The surface this binder covers on holo-[acyl-carrier-protein] synthase from Limosilactobacillus reuteri is built mostly from helices and loops. It includes a cluster of aromatic side chains, a glycine-rich loop and several charged residues. The binder is a 78-residue miniprotein that meets it with two helices and a loop.

The target's sequence is: MIKGIGIDITEIERVKKAATAHSQFIQHVLTPTELEQYSQFSGQRSVEYLAGRWSLKESFAKAYGTGIGANLGFHDIEIIDNQYGAPIVTKSPYNGNAHASVSHTATLVMTEVILESENK

The starting binder's sequence is: SARKRAHDRMFEIMGETVARLRRLLEAAGLSESEVDRRVKSAERALGRFVFDYIMAEDPPPADEALRRFERFAASFLQ

Predicted structure:
């Protein structure tokens, strides 16, 4: 049973500007494990990864129903690319299955998170 | 720029506020777990404000945004 759906569209350039101006932005958005993946990329790919994670966490928060704020922070959600480059939710406060998807153009990233009940 | 300086100042205020809140809660005798929970919640809320401003498409003027953030941050220390 689907318990929540969230989508987000984020301008990649806005994320790039924020990250360029403030290294603290990157660390506040990404978990240590995500930072490790991020560090393996350079140039445009690294910006796309960061924008993707910002957007995915916004989508998760929408699906979860709280938004990002006092009760759900960026570091409460961890999303790691698997060997095929697919985003997998590896840590979150949700006690069921979370599914994530990312798409982007040259200028936009679009993400979706679907929350499903556990298999019982 | 004025916006960049406001961003930098907001991060400074956030760090200062979190540190002061922790000290106040510890002095009030709250358990370590209660202190951690309250501090983490405040940090999340403060961070959300800063990131909303940084990412805003049509943000308020930098001085106004900073004043609003200062009042918001101060509310955690009451």
């Amino acid at each position: 049973m689907i318990k929540g759906i969230g989508i987000d569209i984020t301008e990649i350039e806005r994320v790039k500007k924020a990250a360029t101006a403030h290294s603290q932005f990157i660390q506040h958005v990404l978990t240590p494990t995500e930072l490790e993946q991020y560090s393996q990329f350079s140039g445009q790919r690294s910006v796309e990864y960061l924008a993707g994670r910002w957007s995915l966490k916004e989508s998760f928060a929408k699906a979860y129903g709280t938004g990002i704020g006092a009760n759900l922070g960026f570091h409460d959600i961890e999303i790691i690319d698997n060997q095929y480059g697919a985003p997998i939710v590896t840590k979150s406060p949700y006690n069921g299955n979370a599914h994530a998807s990312v798409s982007h153009t040259a200028t936009l990233v679009m993400t979706e998170v679907i929350l499903e009940s556990e298999n019982k | 720029s004025a916006r960049k300086r406001a961003h930098d100042r907001m991060f400074e205020i956030m760090g200062e506020t979190v540190a002061r809140l922790r000290r106040l809660l510890e002095a009030a005798g709250l358990s370590e777990s209660e202190v951690d929970r309250r501090v983490k919640s405040a940090e999340r809320a403060l961070g959300r404000f800063v990131f909303d401003y940084i990412m805003a498409e049509d943000p308020p003027p930098a001085d106004e945004a900073l004043r609003r953030f200062e009042r918001f941050a101060a509310s955690f220390l009451q």

All structures and outcomes here are predicted by computer rather than measured, so real binding may differ. Each mutant is made from, and compared with, the best design so far, called the reference.

What happens with phenylalanine in place of Arg44, on the binder's second helix? The arginine forms a salt bridge with target Asp76, hydrogen-bonds to the backbone of Ala70 and rests against Ala70 and Gly73. The mutant ranks lower than the starting design. The ring touches target Ala70, Leu72, Gly73 and Asp76, but this contact probably cannot repay the lost polar bonds.

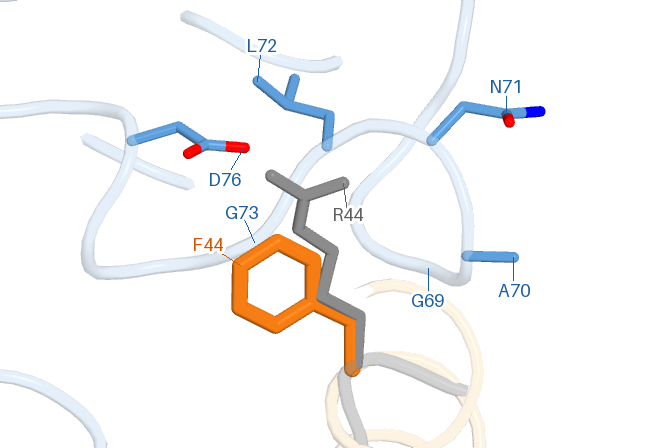
Phenylalanine (orange) in place of binder Arg44 (gray), with target residues including Ala70, Gly73 and Asp76 in blue. Here and below, any dashes link polar atoms that lie close in one sampled model; the discussion ignores those that don't recur across predictions.

How does arginine fare in place of Phe51? This second-helix residue sits among the target's Phe25, His28, Trp54 and Phe74. The mutant scores far below the reference. No reliable arrangement of the complex emerges, so its contacts are unknown, though burying a charge in this largely nonpolar cluster is likely to be costly.

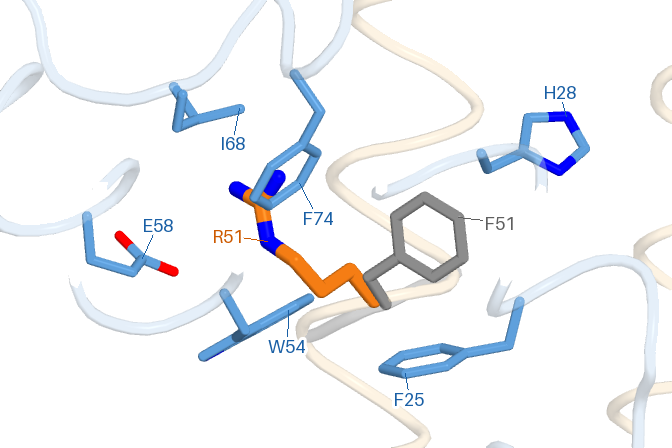
Arginine in place of binder Phe51, laid onto the earlier design's pose, with target Phe25, His28, Trp54 and Phe74.

What about leucine in place of Lys4, a first-helix residue that only grazes target Ala21? The mutant ranks about level with the reference and is not kept. Leucine makes the same glancing contact, which suggests that the position is too peripheral for its charge to matter much.

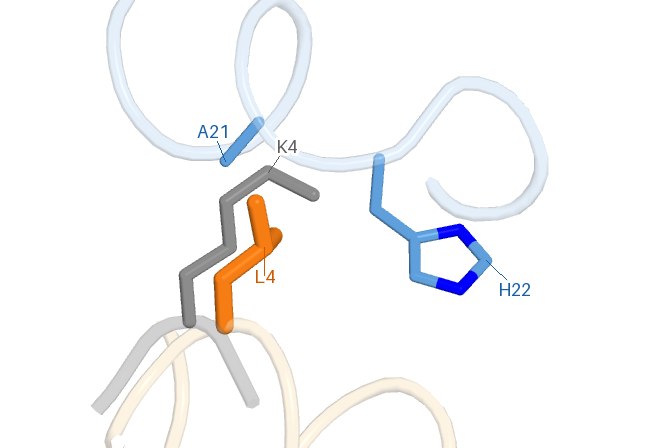
Leucine in place of binder Lys4, near target Ala21 and His22.

What is the effect of isoleucine in place of Arg48? From the second helix, this arginine forms a salt bridge with target Glu58 and lies against Ile68 and Gly69. The substitution is computed to be unfavorable. Isoleucine keeps the loop contacts but loses the bridge, and the binder shifts. Its Phe51 now reaches target Gln24, while its Ser41 and Arg44 lose their hydrogen bonds to target Ala70, so the cost may extend beyond the substituted site.

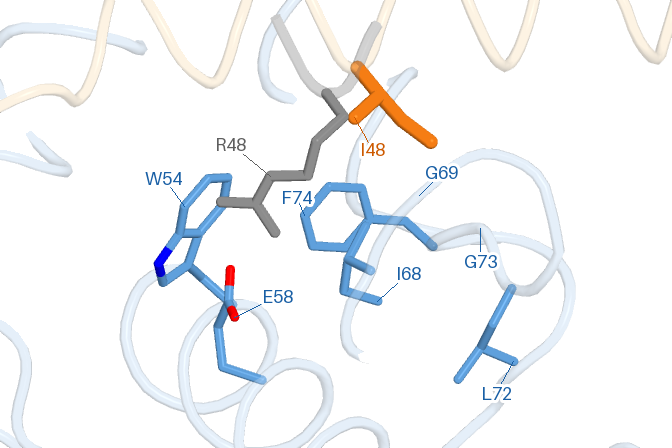
Isoleucine in place of binder Arg48, with target Glu58, Ile68 and Gly69.

And valine in place of Arg48, the partner of target Glu58? This mutant also ranks lower. Valine touches target Ile68 and Gly69, but it is short and uncharged. The missing salt bridge is a likely cause, perhaps along with contacts that binder Ser41 and Arg44 lose at target Ala70.

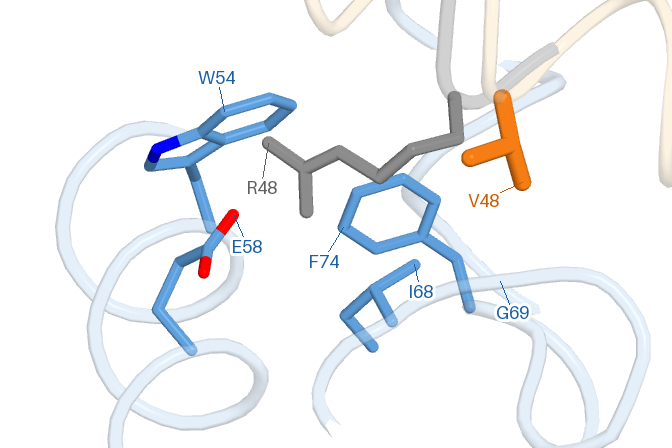
Valine in place of binder Arg48, with target Trp54, Glu58, Ile68 and Gly69.

How does tyrosine do in place of Arg48, beside target Glu58, Ile68 and Gly69? It scores below the reference, which is still the starting design. Of those partners, tyrosine keeps only Ile68. Its bulk and hydroxyl group apparently cannot stand in for a positive charge.

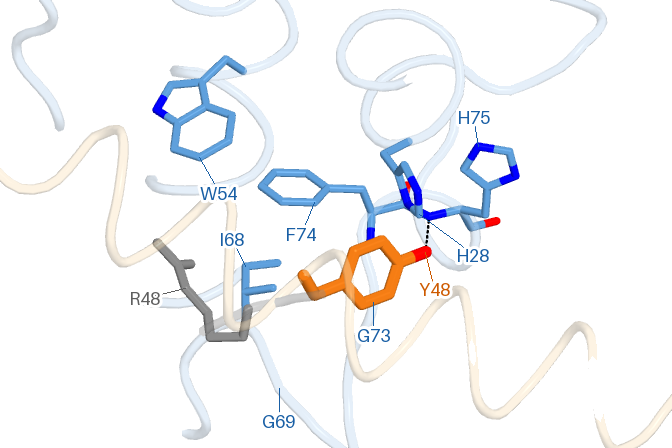
Tyrosine in place of binder Arg48, with target Trp54, Ile68, Gly69 and Phe74.

What follows from leucine in place of Phe51, amid the target's Phe25, His28, Trp54 and Phe74? The mutant ranks far higher and becomes the reference. Leucine touches the same residues, and binder Arg48 loses contact with target Gly69, so the contacts alone do not explain the gain. A smaller, more flexible side chain that is still nonpolar may simply fit better between the rings.

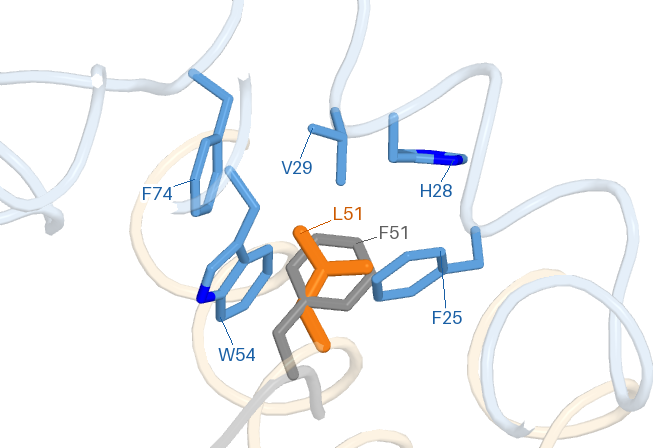
Leucine in place of binder Phe51, among target Phe25, His28, Val29, Trp54 and Phe74.

With Leu51 now in the binder, what does methionine do in place of Arg48? In this reference, the arginine pairs with target Glu58 and leans on Ile68. The substitution is predicted to be severely damaging. Methionine keeps Ile68 and reaches target Phe74, but its length and flexibility seem to count for little without the charge.

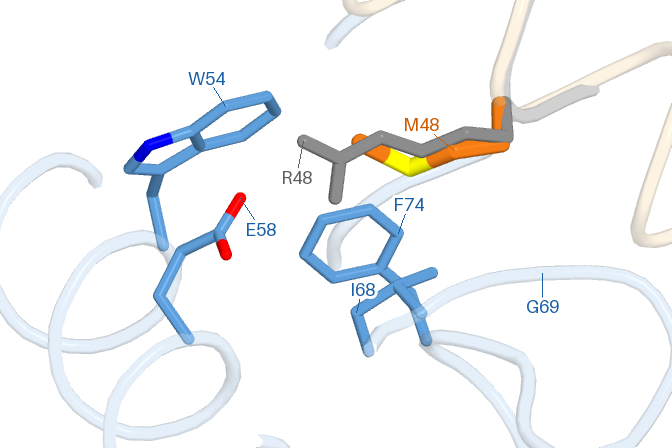
Methionine in place of binder Arg48, with target Glu58, Ile68 and Phe74.

What about leucine in place of Arg48, again facing target Glu58 and Ile68? The mutant scores far below the reference. Leucine stays against Ile68, while binder His7 and Ile54 gain contacts with target His22 and binder Arg44 loses touch with target Asn71. The lost salt bridge probably outweighs anything gained.

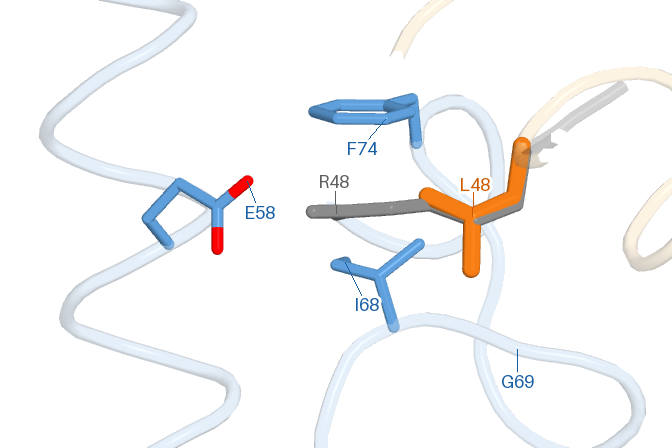
Leucine in place of binder Arg48, with target Glu58, Ile68 and Gly69.

How does isoleucine in place of Arg48 fare in this newer reference, where the arginine holds target Glu58 and Ile68? It is computed to be strongly unfavorable. Isoleucine meets target Ile68 and Phe74, and at target His22 the binder gains a hydrogen bond from His7 but loses contact through Phe11. Whether binder position 51 holds phenylalanine or leucine, nonpolar contact appears a poor exchange for the charge pair.

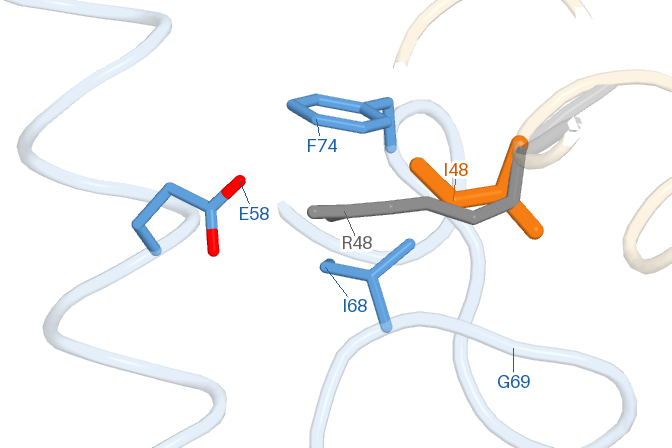
Isoleucine in place of binder Arg48, with target Glu58, Ile68 and Phe74.

What happens with valine in place of Ser41, a second-helix residue that hydrogen-bonds to the backbone of target Ala70? The substitution is predicted to be tolerated, with no clear change, and the reference stays. Valine has no hydroxyl and only brushes Ala70, so this hydrogen bond seems to contribute little.

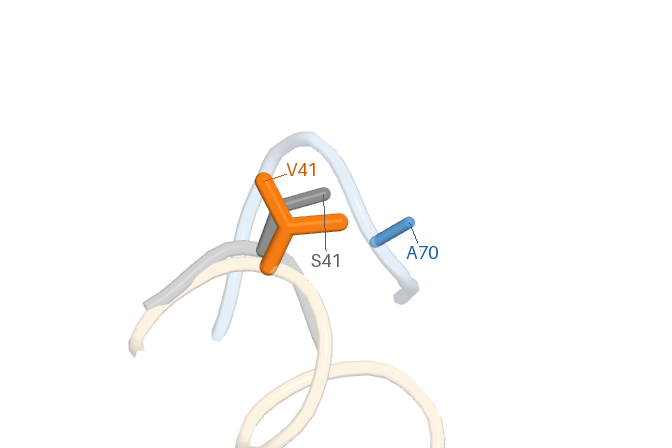
Valine in place of binder Ser41, beside target Ala70.

And alanine in place of Lys4, which skims target Ala21 and His22? The mutant scores about the same as the reference and is not carried forward. Alanine retains a faint contact with His22. As with leucine here, there is probably little interaction to lose.

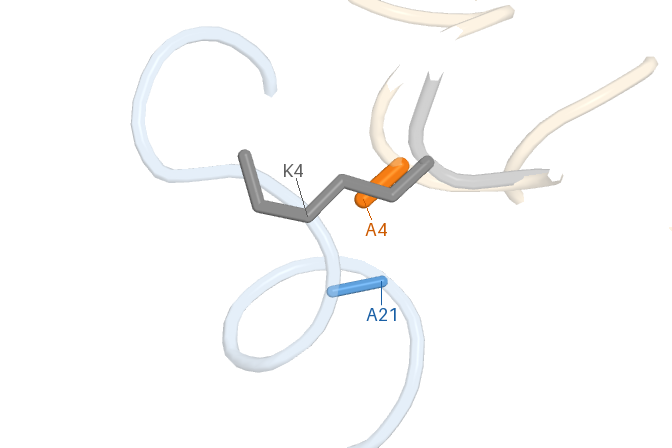
Alanine in place of binder Lys4, near target Ala21.

What does proline do in place of Arg48, the residue bridging to target Glu58 and touching Ile68? The mutant ranks lower. Proline lies against target Ile68, Gly69 and Phe74, and some contacts form elsewhere, including binder Leu51 with target Val29. However, the salt bridge is gone, as are the hydrogen bonds from binder Ser41 and Arg44 to target Ala70. Proline may also strain the helix, and the contacts do not clearly explain why it costs less than methionine, leucine or isoleucine.

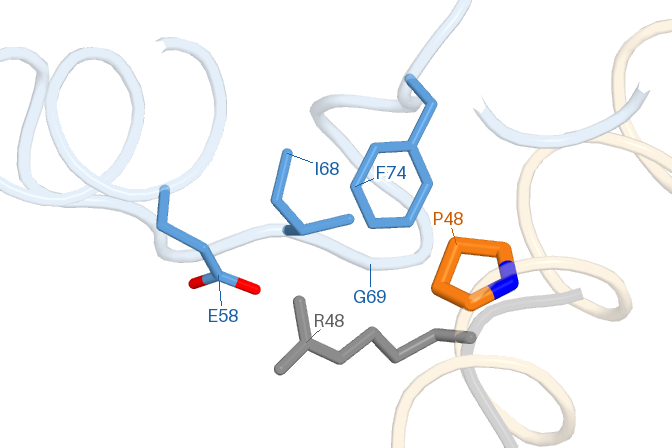
Proline in place of binder Arg48, with target Glu58, Ile68, Gly69 and Phe74.

What is the effect of glutamate in place of Gly47, a second-helix residue with no lasting contact with the target? The substitution is predicted to be advantageous and joins Leu51 in the reference. Glutamate reaches target His28, resting against it and forming a hydrogen bond. That contact is a plausible cause, and replacing a flexible glycine may also steady the helix.

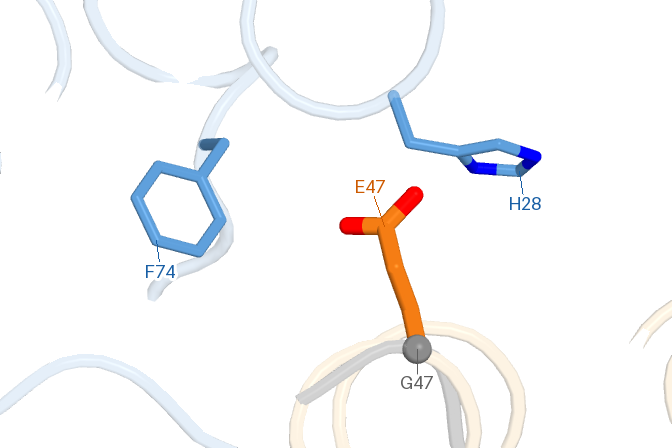
Glutamate in place of binder Gly47, with target His28 and Phe74.

How does arginine fare in place of Ile54, which extends from the second helix to target Ala18 and Phe25? This mutant scores below the reference. Arginine keeps both contacts and adds a hydrogen bond to the backbone of Ala18, but binder His7 and Phe11 lose touch with target His22. Those losses, or a charge beside a nonpolar patch, may be responsible.

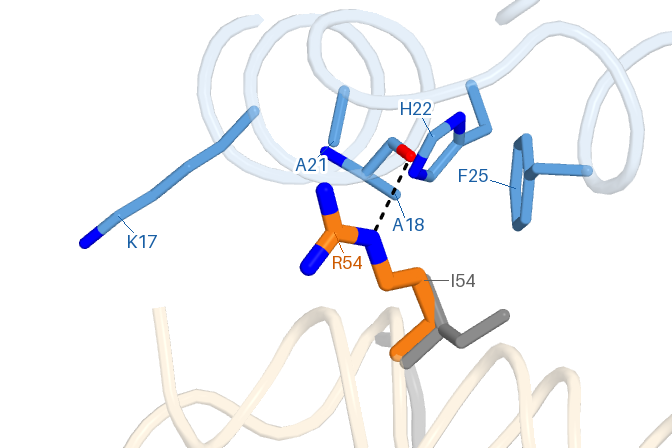
Arginine in place of binder Ile54, with target Ala18, His22 and Phe25.

What about alanine in place of the binder's Val18, a first-helix residue that makes no consistent contact with the target? The substitution is computed to be about neutral, and valine stays. Alanine does not engage the target either, which likely explains the indifference.

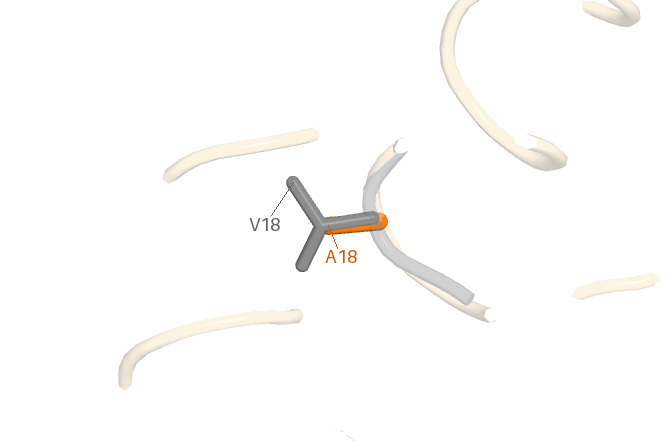
Alanine in place of binder Val18, with no target residue near enough to be drawn.

What follows from aspartate in place of Met55? Late in the second helix, the methionine spreads across target Arg14, Val15, Ala18, Phe25 and Trp54, and its backbone hydrogen-bonds to Arg14. The mutant ranks far lower. Aspartate keeps that bond and gains a salt bridge with Arg14, but of the other partners it retains only Trp54. The new charge pair apparently cannot make up for uncovering so much nonpolar surface.

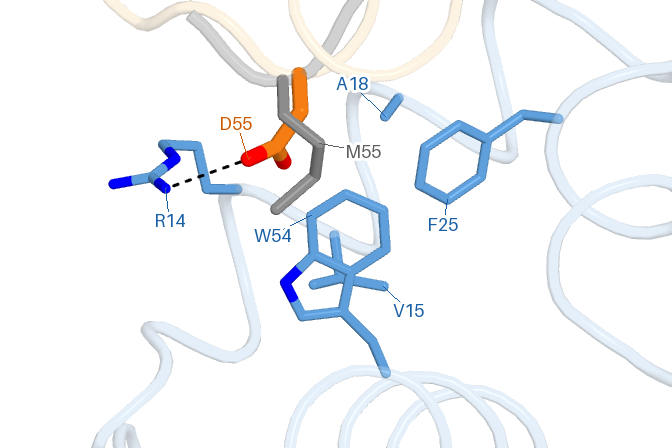
Aspartate in place of binder Met55, with target Arg14, Val15, Ala18, Phe25 and Trp54.

What happens with valine in place of His7, a first-helix residue lying against target His22? The mutant scores above the reference and replaces it. Valine still touches His22, and binder Ile54 now does too, while binder Asp8 and Phe11 lose their contacts with it and binder Met55 loses touch with target Ala18. A small nonpolar side chain may let His22 settle more comfortably, though these mixed changes give no clear explanation.

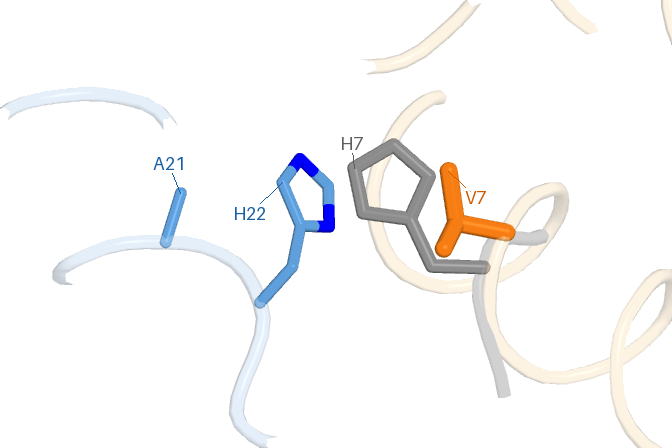
Valine in place of binder His7, near target Ala21 and His22.

The best design overall carries valine in place of His7, glutamate in place of Gly47 and leucine in place of Phe51. It ranks far higher than the starting design, and its interface is predicted with confidence.

Its sequence is: SARKRAVDRMFEIMGETVARLRRLLEAAGLSESEVDRRVKSAERALERFVLDYIMAEDPPPADEALRRFERFAASFLQ

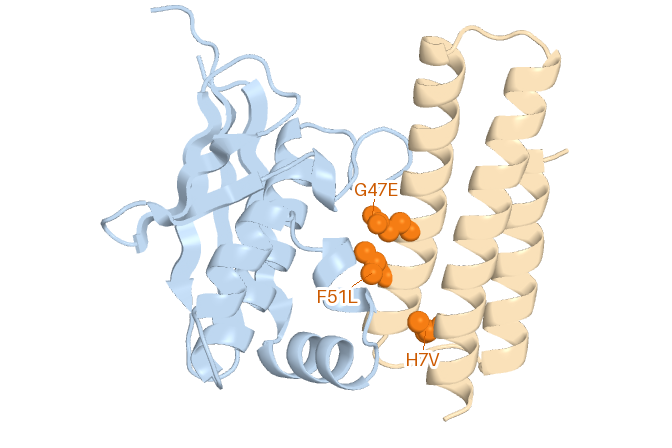
The whole final complex, with the target in pale blue, the binder in pale orange and the side chains that differ from the start as orange spheres.

What, then, does this target want from a binder? The predictions favor an interface carried mainly by the second helix, with a nonpolar center. Leucine at binder position 51 suits the target's aromatic cluster much better than phenylalanine, while binder Ile54 and Met55 cover the neighboring surface around target Val15, Ala18 and Phe25. Around that center they favor specific polar partners: arginine at 48 for target Glu58, arginine at 44 for target Asp76 and the Ala70 backbone, and glutamate at 47 for target His28. On the first helix, valine at 7 is preferred to histidine beside target His22. Binder positions 4, 18 and 41 are indifferent to the substitutions tried.

The predictions argue against putting charge into the nonpolar center, as with arginine at 51 or 54 or aspartate at 55, even where a new polar bond forms. They also argue against trading the salt-bridging arginines at 44 and 48 for uncharged side chains, since every such mutant tried ranks lower.